Student: The target is a HigA family addiction module antidote protein from Alphaproteobacteria: MPRTRTHPGEVLREEFMKPLNLSANALALALRVPATRIGDIIRTEKPRAVTADTAIRLARYFGTSPEFWLNLQSAYDLSCTLADRGAAIERDVRPRKEVAA

The starting antibody Fv, numbered sequentially along each chain, is: VH: EVQLVESGGGLVQPGGSLRLSCAASGFTVSSYAMHWVRQAPGKGLEWVASISASLGWTYYADSVKGRFTISADTSKNTAYLQMNSLRAEDTAVYYCARDGPLGAIGYWGQGTLVTVSS VL: DIQMTQSPSSLSASVGDRVTITCRASQSIIGQLAWYQQKPGKAPKLLIYSASSLQSGVPSRFSGSRSGTDFTLTISSLQPEDFATYYCQQHLLTRRTFGQGTKVEIK

Computed backbone of the complex, before any changes:
């Protein structure tokens, strides 16, 4: 079973917000987004995806690249999809080299 | 293959100006963050400036902010560092660099020497 | 800015030795740490990125590890071409910061 990767919301909560004593409401105000967006991103159950818009805002505010956040999201999504659907995909979709034979 | 070639270094008096160029090949300068990193003789590496042309964002070390300007010209596939009000402590080899895997600096030019001296 | 503190500033070692260099970040950098090798008169060369990922073409005797904000570069069996200066650098923030460097010299 492939391991699921860490959601960018956990990284945001644990590595940025906690050490800076930064609340979800304070961060949402700084990013000019609704407080529910931040809350939904950092929650442990069914976290909301970090979109390009949010990644750019986080990058601007924290001084990272937007790609830092988007790469975390992409790795999370890939790991989850492989865990949920990986075996089915391998069964249903053959490599072009094998089909062409 | 990725190549970065710096030019424009030389001897300049304090208070003077120089423009460094970084000609890129094997990639488009607008697609990656570009950096200038300098190294004073016998000293360590010091980040100077970065540009993300796609975002239009520039970043500067405090030691050069207000005196240096990083830019990129996509039509010439070249990054620049305009250095004004030069000081003796700006004497260094200046490297042009590009981001590599996961944002680590992955590609470096050969460097160009800037000497600021009376 | 995030300060990167390397130790030691220099070390002497023999071919075949196991060499360990450490780097400490002044705050969390989430494993976004690179190691570079630089030989006199040459540009730095990327060895390790994201704390432990080996750059393409770098010998497997180089490895990196992380414990919190403490990072380690290890050369498992030092070779003649490994005598150089090594720098750590955080790549979490666009305002990059480098460690002071560690010179590895022949004993």
């Amino acid at each position: 079973m492939p391991r699921t990767r860490t959601h960018p919301g956990e990284v945001l909560r644990e590595e940025f917000m906690k050490p800076l004593n930064l609340s979800a409401n304070a961060l949402a105000l700084a990013l000019r987004v609704p407080a529910t967006r931040i809350g939904d991103i950092i929650r442990t159950e069914k976290p909301r995806a970090v979109t390009a818009d949010t990644a750019i805002r986080l990058a601007r505010y924290f001084g990272t690249s937007p790609e830092f956040w988007l790469n975390l999201q992409s790795a999370y999504d890939l790991s989850c999809t492989l865990a949920d659907r990986g075996a089915a995909i391998e069964r249903d979709v053959r490599p072009r080299k094998e089909v062409a034979a | 293959e990725v190549q970065l070639v710096e030019s424009g270094g030389g001897l300049v008096q304090p208070g003077g100006s120089l423009r460094l160029s970084c000609a890129a090949s094997g990639f488009t300068v607008s697609s990656y963050a570009m950096h200038w990193v300098r190294q004073a003789p016998g000293k360590g590496l010091e980040w100077v400036a970065s540009i993300s042309a796609s975002l239009g964002w520039t970043y500067y070390a405090d030691s050069v902010k207000g005196r240096f300007t990083i830019s990129a010209d996509t039509s010439k596939n070249t990054a620049y560092l305009q250095m004004n009000s030069l000081r003796a402590e700006d004497t260094a080899v200046y490297y042009c660099a590009r981001d590599g895997p996961l944002g680590a600096i992955g590609y470096w030019g050969q460097g160009t020497l800037v000497t600021v001296s009376s | 800015d995030i300060q990167m503190t390397q130790s030691p500033s220099s070390l002497s070692a023999s071919v075949g030795d196991r060499v360990t260099i450490t780097c400490r970040a002044s705050q969390s950098i989430i494993g976004q740490l690179a190691w570079y090798q630089q030989k006199p008169g040459k540009a730095p060369k990327l060895l390790i990125y994201s704390a432990s990922s080996l750059q393409s073409g770098v010998p497997s005797r180089f490895s990196g590890s992380r414990s919190g904000t403490d990072f380690t570069l290890t050369i498992s069996s030092l070779q003649p071409e490994d005598f150089a200066t090594y720098y750590c650098q955080q790549h979490l923030l666009t305002r990059r910061t480098f460690g002071q460097g560690t010179k590895v010299e022949i004993k």

Where do they meet?

Tutor: At the target's Gly63–Ser65 loop and nearby helices. Heavy-chain Trp57 rests on target Ile56, Ala59 and Arg60, while the light chain reaches target Glu15, Phe16, Phe68 and the loop. All structures and binding changes here are computed predictions, not observations.

Student: What does light-chain p.Leu92Phe + p.Thr94Ser do to the strength of the complex?

Tutor: It is predicted to weaken it greatly. In CDR-L3, Leu92 nestles against target Phe16, Thr64 and Phe68, and Thr94 shares a backbone hydrogen bond with target Gly63. The variant cannot be placed reliably. The ring may crowd the site, but neither replacement is isolated.

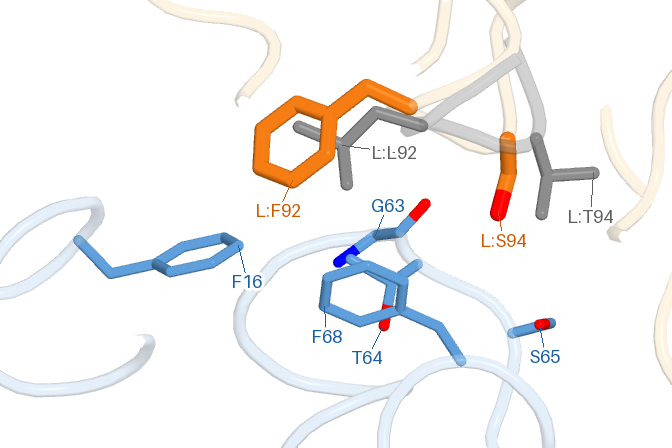
Light-chain p.Leu92Phe + p.Thr94Ser overlaid on the earlier pose, with old side chains gray, new ones orange, and target residues including Phe16, Gly63 and Phe68 blue. The close-ups each come from a single predicted structure, whose polar contacts are dashed; the description keeps to bonds found in a majority of the models.

Student: Is light-chain p.Ser28Asp a downgrade from the baseline?

Tutor: Yes, a large predicted downgrade. Ser28, in CDR-L1, hydrogen-bonds to target Glu15. The variant's pose is uncertain, but two neighbouring negative charges would plausibly repel.

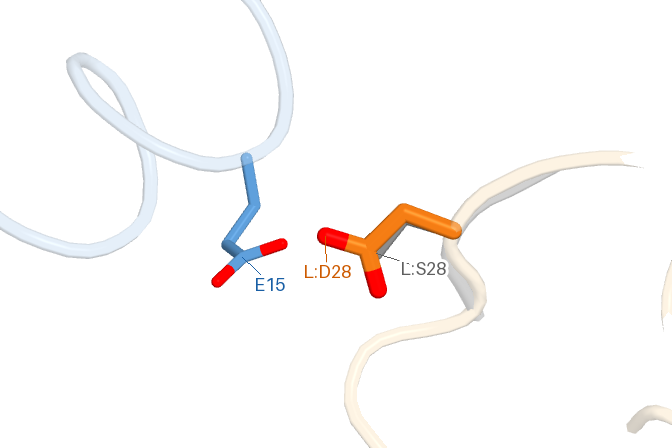
Light-chain p.Ser28Asp overlaid on the earlier pose, beside target Glu15.

Student: Would switching to light-chain p.Ile30His improve our hit?

Tutor: No, a major setback is expected. Ile30, in CDR-L1, lies against target Glu15 and Phe16. Histidine is flatter and more polar, but without a dependable pose the cause stays open.

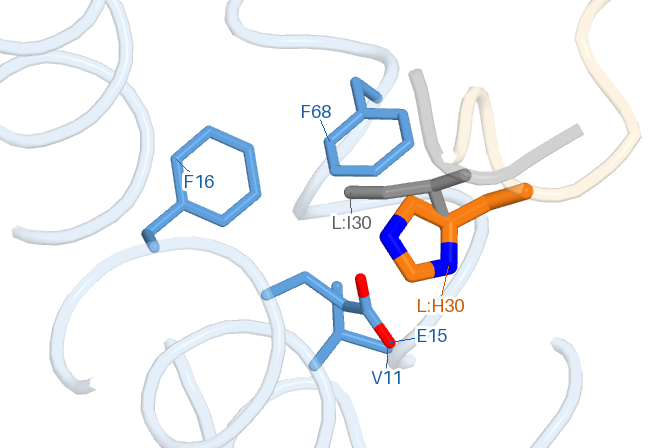
Light-chain p.Ile30His with target Val11, Glu15, Phe16 and Phe68.

Student: How does light-chain p.Ile30Gly affect binding?

Tutor: Predicted binding falls sharply, with no trustworthy pose. Glycine removes the side chain covering target Glu15 and Phe16, and may also loosen the binder's loop.

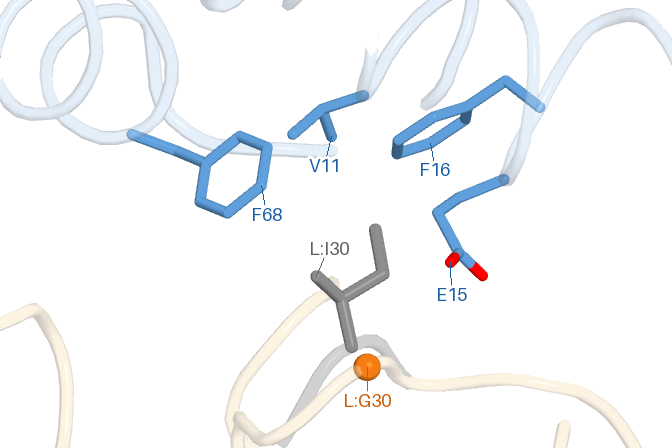
Light-chain p.Ile30Gly overlaid on the earlier pose, near target Glu15 and Phe16.

Student: Should light-chain p.Leu93Val count as a downgrade?

Tutor: Yes, a severe one, as modelled. Leu93, in CDR-L3, only grazes target Phe62, Gly63 and Thr64, yet valine leaves the pose unresolved. Leucine may help shape its own loop.

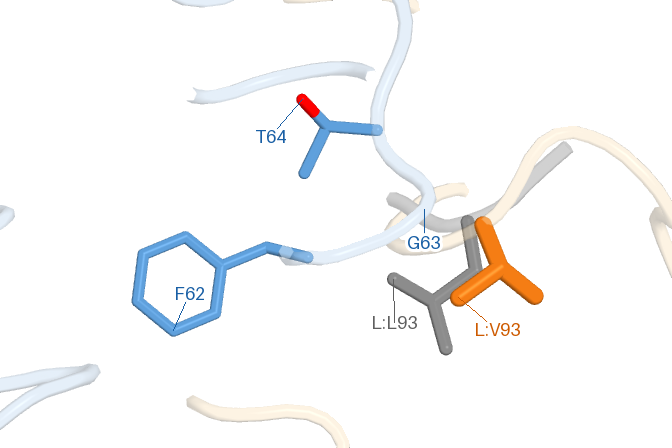
Light-chain p.Leu93Val with target Phe62, Gly63 and Thr64.

Student: Would light-chain p.Leu93Ile improve on the baseline?

Tutor: No, it is a large predicted setback, again without a clear pose. Isoleucine matches leucine's size but, like valine, branches next to the backbone, suggesting that shape matters here.

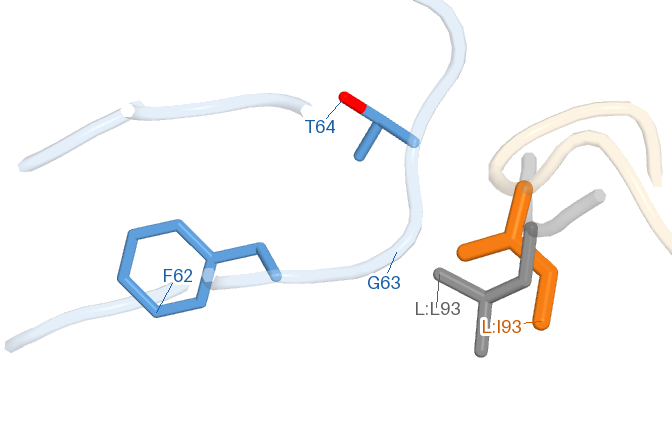
Light-chain p.Leu93Ile with target Phe62, Gly63 and Thr64.

Student: What does heavy-chain p.Leu102Thr + light-chain p.Thr94Ala do to the complex?

Tutor: It greatly weakens computed binding. Heavy-chain residue 102 still brushes target Asn71, and light-chain Ala94 keeps the backbone bond to target Gly63. Light-chain Leu92 loses target Thr64, while heavy-chain Ser52 gains target Pro66. Both replaced side chains shrink, but these shifts hardly explain so large a loss.

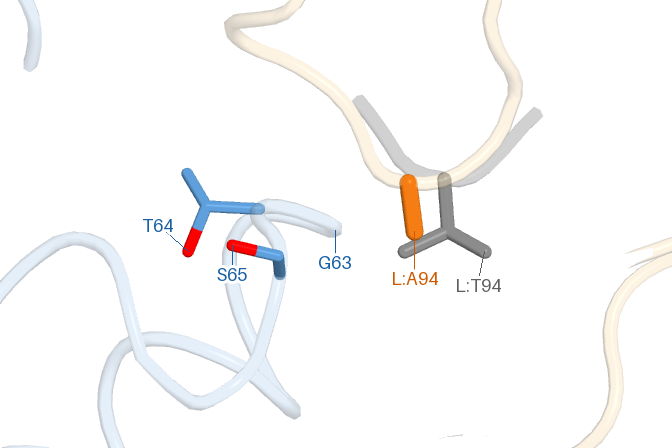
Light-chain p.Thr94Ala with target Gly63, Thr64 and Ser65.

Student: Is heavy-chain p.Gly103Gln a downgrade?

Tutor: No, a predicted upgrade, and it becomes the baseline. Gly103, in CDR-H3, has no lasting target contact, whereas glutamine lightly touches target Ser65, Glu67, Phe68 and Asn71. Its long polar side chain may fill a gap beside this largely polar patch.

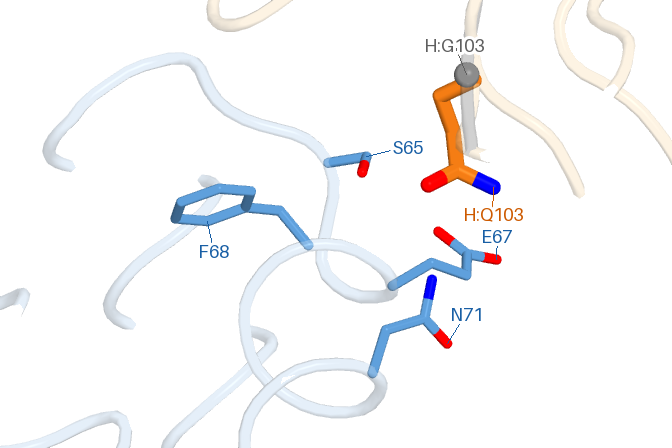
Heavy-chain p.Gly103Gln with target Ser65, Glu67, Phe68 and Asn71.

Student: Would adding light-chain p.Leu92Tyr + p.Thr94Ser improve our hit?

Tutor: No, the prediction is a major setback. In the baseline, Leu92 meets target Phe16, Thr64 and Phe68, and Thr94 bonds to target Gly63 through both backbone and side chain. The variant has no reliable placement. Aromatic bulk is again a suspect, though serine could contribute.

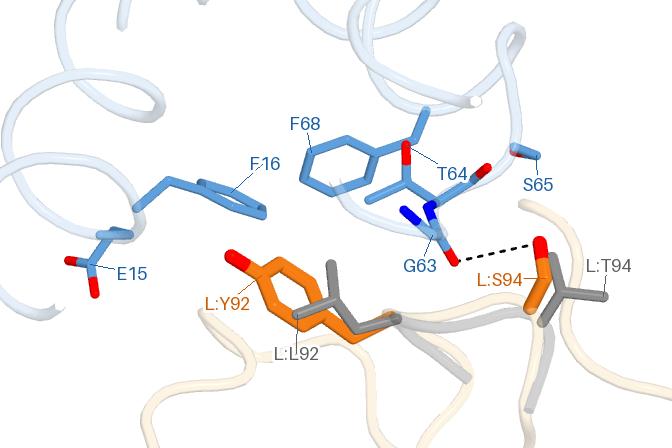
Light-chain p.Leu92Tyr + p.Thr94Ser near target Phe16, Gly63 and Phe68.

Student: What does light-chain p.Leu93Val do on this baseline?

Tutor: It weakens predicted binding. Valine presses on target Gly63, where leucine only skimmed the loop. Heavy-chain Leu55 gains target Pro66, but light-chain Ile30 loses target Val11. Closer local contact may come at the cost of fit elsewhere.

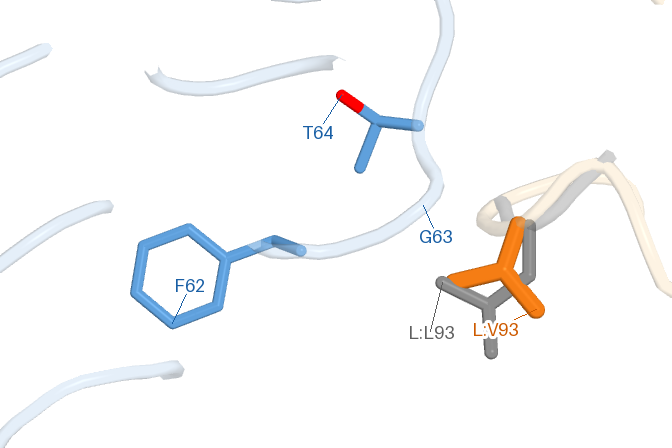
Light-chain p.Leu93Val beside target Phe62, Gly63 and Thr64.

Student: Is light-chain p.Leu92Gln a step down?

Tutor: Yes, a steep one in the predictions. Glutamine retains target Phe16 and Phe68 but loses Thr64, and light-chain Ile30 trades target Phe16 for Phe68. A polar amide probably suits those hydrophobic rings poorly.

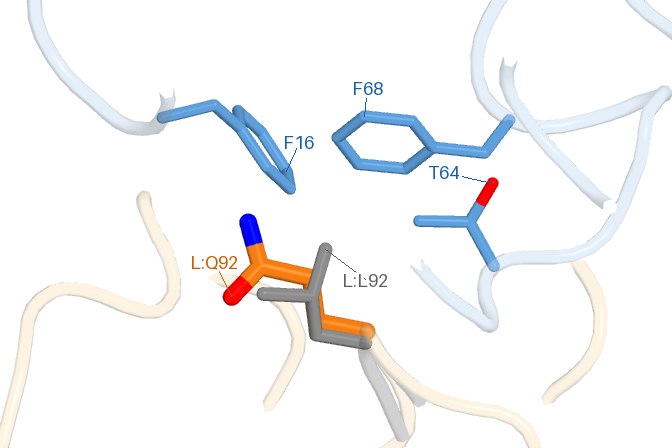
Light-chain p.Leu92Gln with target Phe16, Thr64 and Phe68.

Student: Would light-chain p.Ser28Arg + p.Leu92Phe be an improvement?

Tutor: No, a predicted setback. Arg28 turns the hydrogen bond with target Glu15 into a salt bridge, while Phe92 keeps both target phenylalanines but loses Thr64. Light-chain Ile30 exchanges target Val11 and Phe16 for Phe68, and heavy-chain Leu55 gains target Pro66. Disturbed packing may outweigh the charge pair, though this trial cannot separate the replacements.

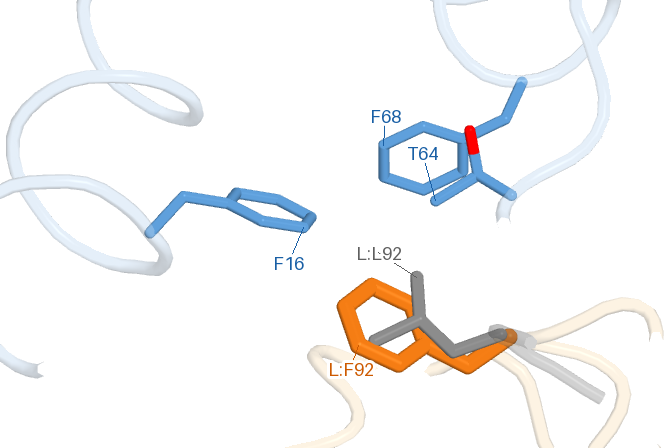
Light-chain p.Leu92Phe with target Phe16, Thr64 and Phe68.

Student: How does heavy-chain p.Trp57Ile change the strength of the complex?

Tutor: The modelled complex is much weaker. In CDR-H2, tryptophan's broad ring spans target Ile56, Ala59 and Arg60. Isoleucine holds none of them, although heavy-chain Leu55 gains target Pro66. Hydrophobicity without reach is apparently insufficient.

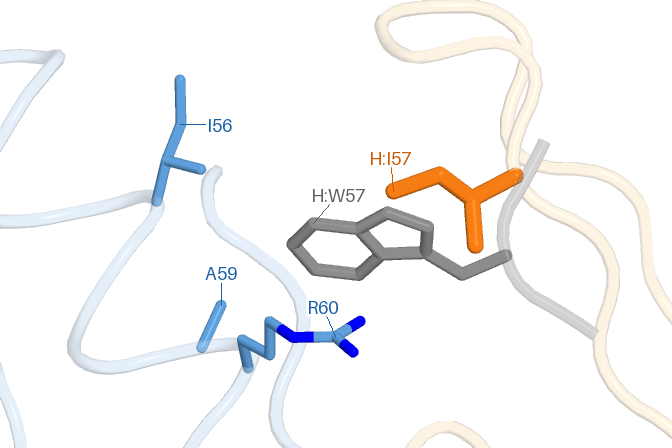
Heavy-chain p.Trp57Ile with target Ile56, Ala59 and Arg60.

Student: Should heavy-chain p.Leu102Ile be considered a downgrade?

Tutor: No, essentially a lateral move in predicted binding, so the baseline stays. Leu102, in CDR-H3, now sits against target Asn71, which isoleucine merely brushes. Light-chain Ile30 also loses target Val11. Neither contact seems decisive.

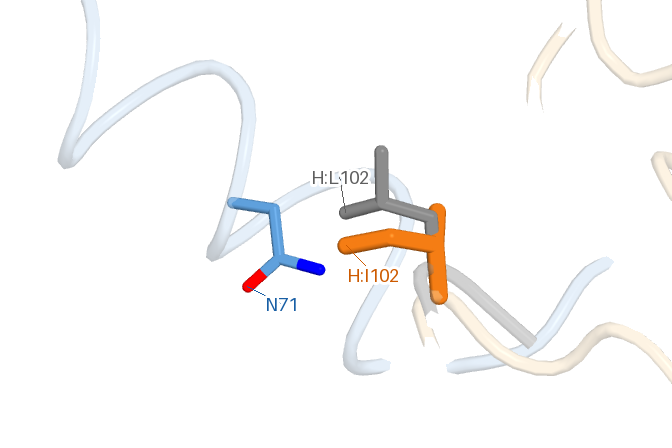
Heavy-chain p.Leu102Ile beside target Asn71.

Student: Would switching to light-chain p.Thr94Tyr improve our hit?

Tutor: Yes, it is a predicted improvement and is carried forward. Tyrosine gives up threonine's side-chain bond to target Gly63, keeps the backbone bond, and lies across target Thr64 and Ser65. Heavy-chain Leu55 gains target Pro66, and light-chain Ile30 gains target Phe68. Broader coverage probably repays the lost bond.

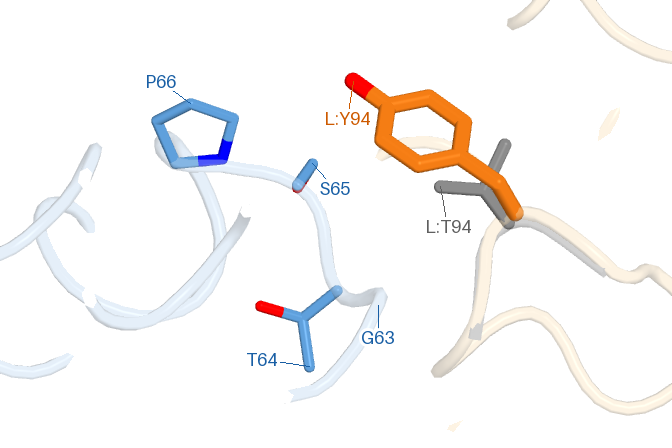
Light-chain p.Thr94Tyr with target Gly63, Thr64, Ser65 and Pro66.

Student: What does heavy-chain p.Ser52Arg + light-chain p.Ile30His do to binding?

Tutor: It strengthens predicted binding, and both replacements stay. In CDR-H2, Ser52 has no steady partner, whereas arginine forms a salt bridge with target Glu67. Light-chain His30 keeps target Val11, Glu15 and Phe68, loses Phe16, and adds a hydrogen bond to Glu15. Heavy-chain Trp57 gains packing against target Pro66, as does light-chain Ser28 against target Glu15. Histidine alone fares badly in the starting design, so arginine may offset its cost, or the intervening replacements may accommodate it.

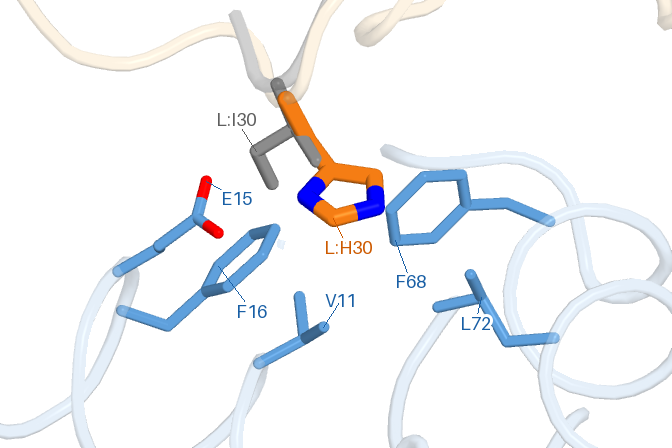
Light-chain p.Ile30His with target Val11, Glu15, Phe16, Phe68 and Leu72.

Student: Which design is best overall?

Tutor: The one with heavy-chain p.Ser52Arg + p.Gly103Gln and light-chain p.Ile30His + p.Thr94Tyr. It is predicted to bind far better than the start, with a confidently modelled interface: VH: EVQLVESGGGLVQPGGSLRLSCAASGFTVSSYAMHWVRQAPGKGLEWVASIRASLGWTYYADSVKGRFTISADTSKNTAYLQMNSLRAEDTAVYYCARDGPLQAIGYWGQGTLVTVSS VL: DIQMTQSPSSLSASVGDRVTITCRASQSIHGQLAWYQQKPGKAPKLLIYSASSLQSGVPSRFSGSRSGTDFTLTISSLQPEDFATYYCQQHLLYRRTFGQGTKVEIK

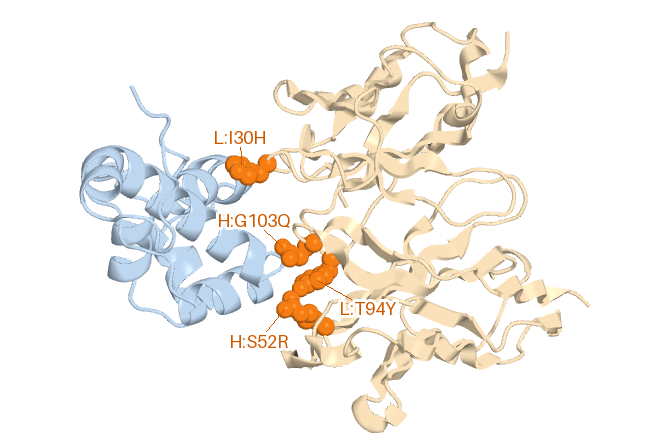
The whole final complex, with the target pale blue, the binder pale orange, and side chains that differ from the start as orange spheres.

Student: What does this target want from a binder?

Tutor: The predictions favor two hydrophobic anchors: a broad ring at heavy-chain 57 over target Ile56, Ala59 and Arg60, and leucine at light-chain 92 against target Phe16, Thr64 and Phe68. Light-chain Tyr94 covers the target loop while keeping its backbone bond.

Around these, they favor polar partners for the target's glutamates: light-chain Ser28 and His30 for Glu15, and heavy-chain Arg52 and Gln103 for Glu67. The histidine and arginine are supported only as a pair.

They disfavor shrinking heavy-chain Trp57 and, in the light chain, aspartate at 28, glycine at 30, branching next to the backbone at 93, and glutamine or probably aromatic rings at 92.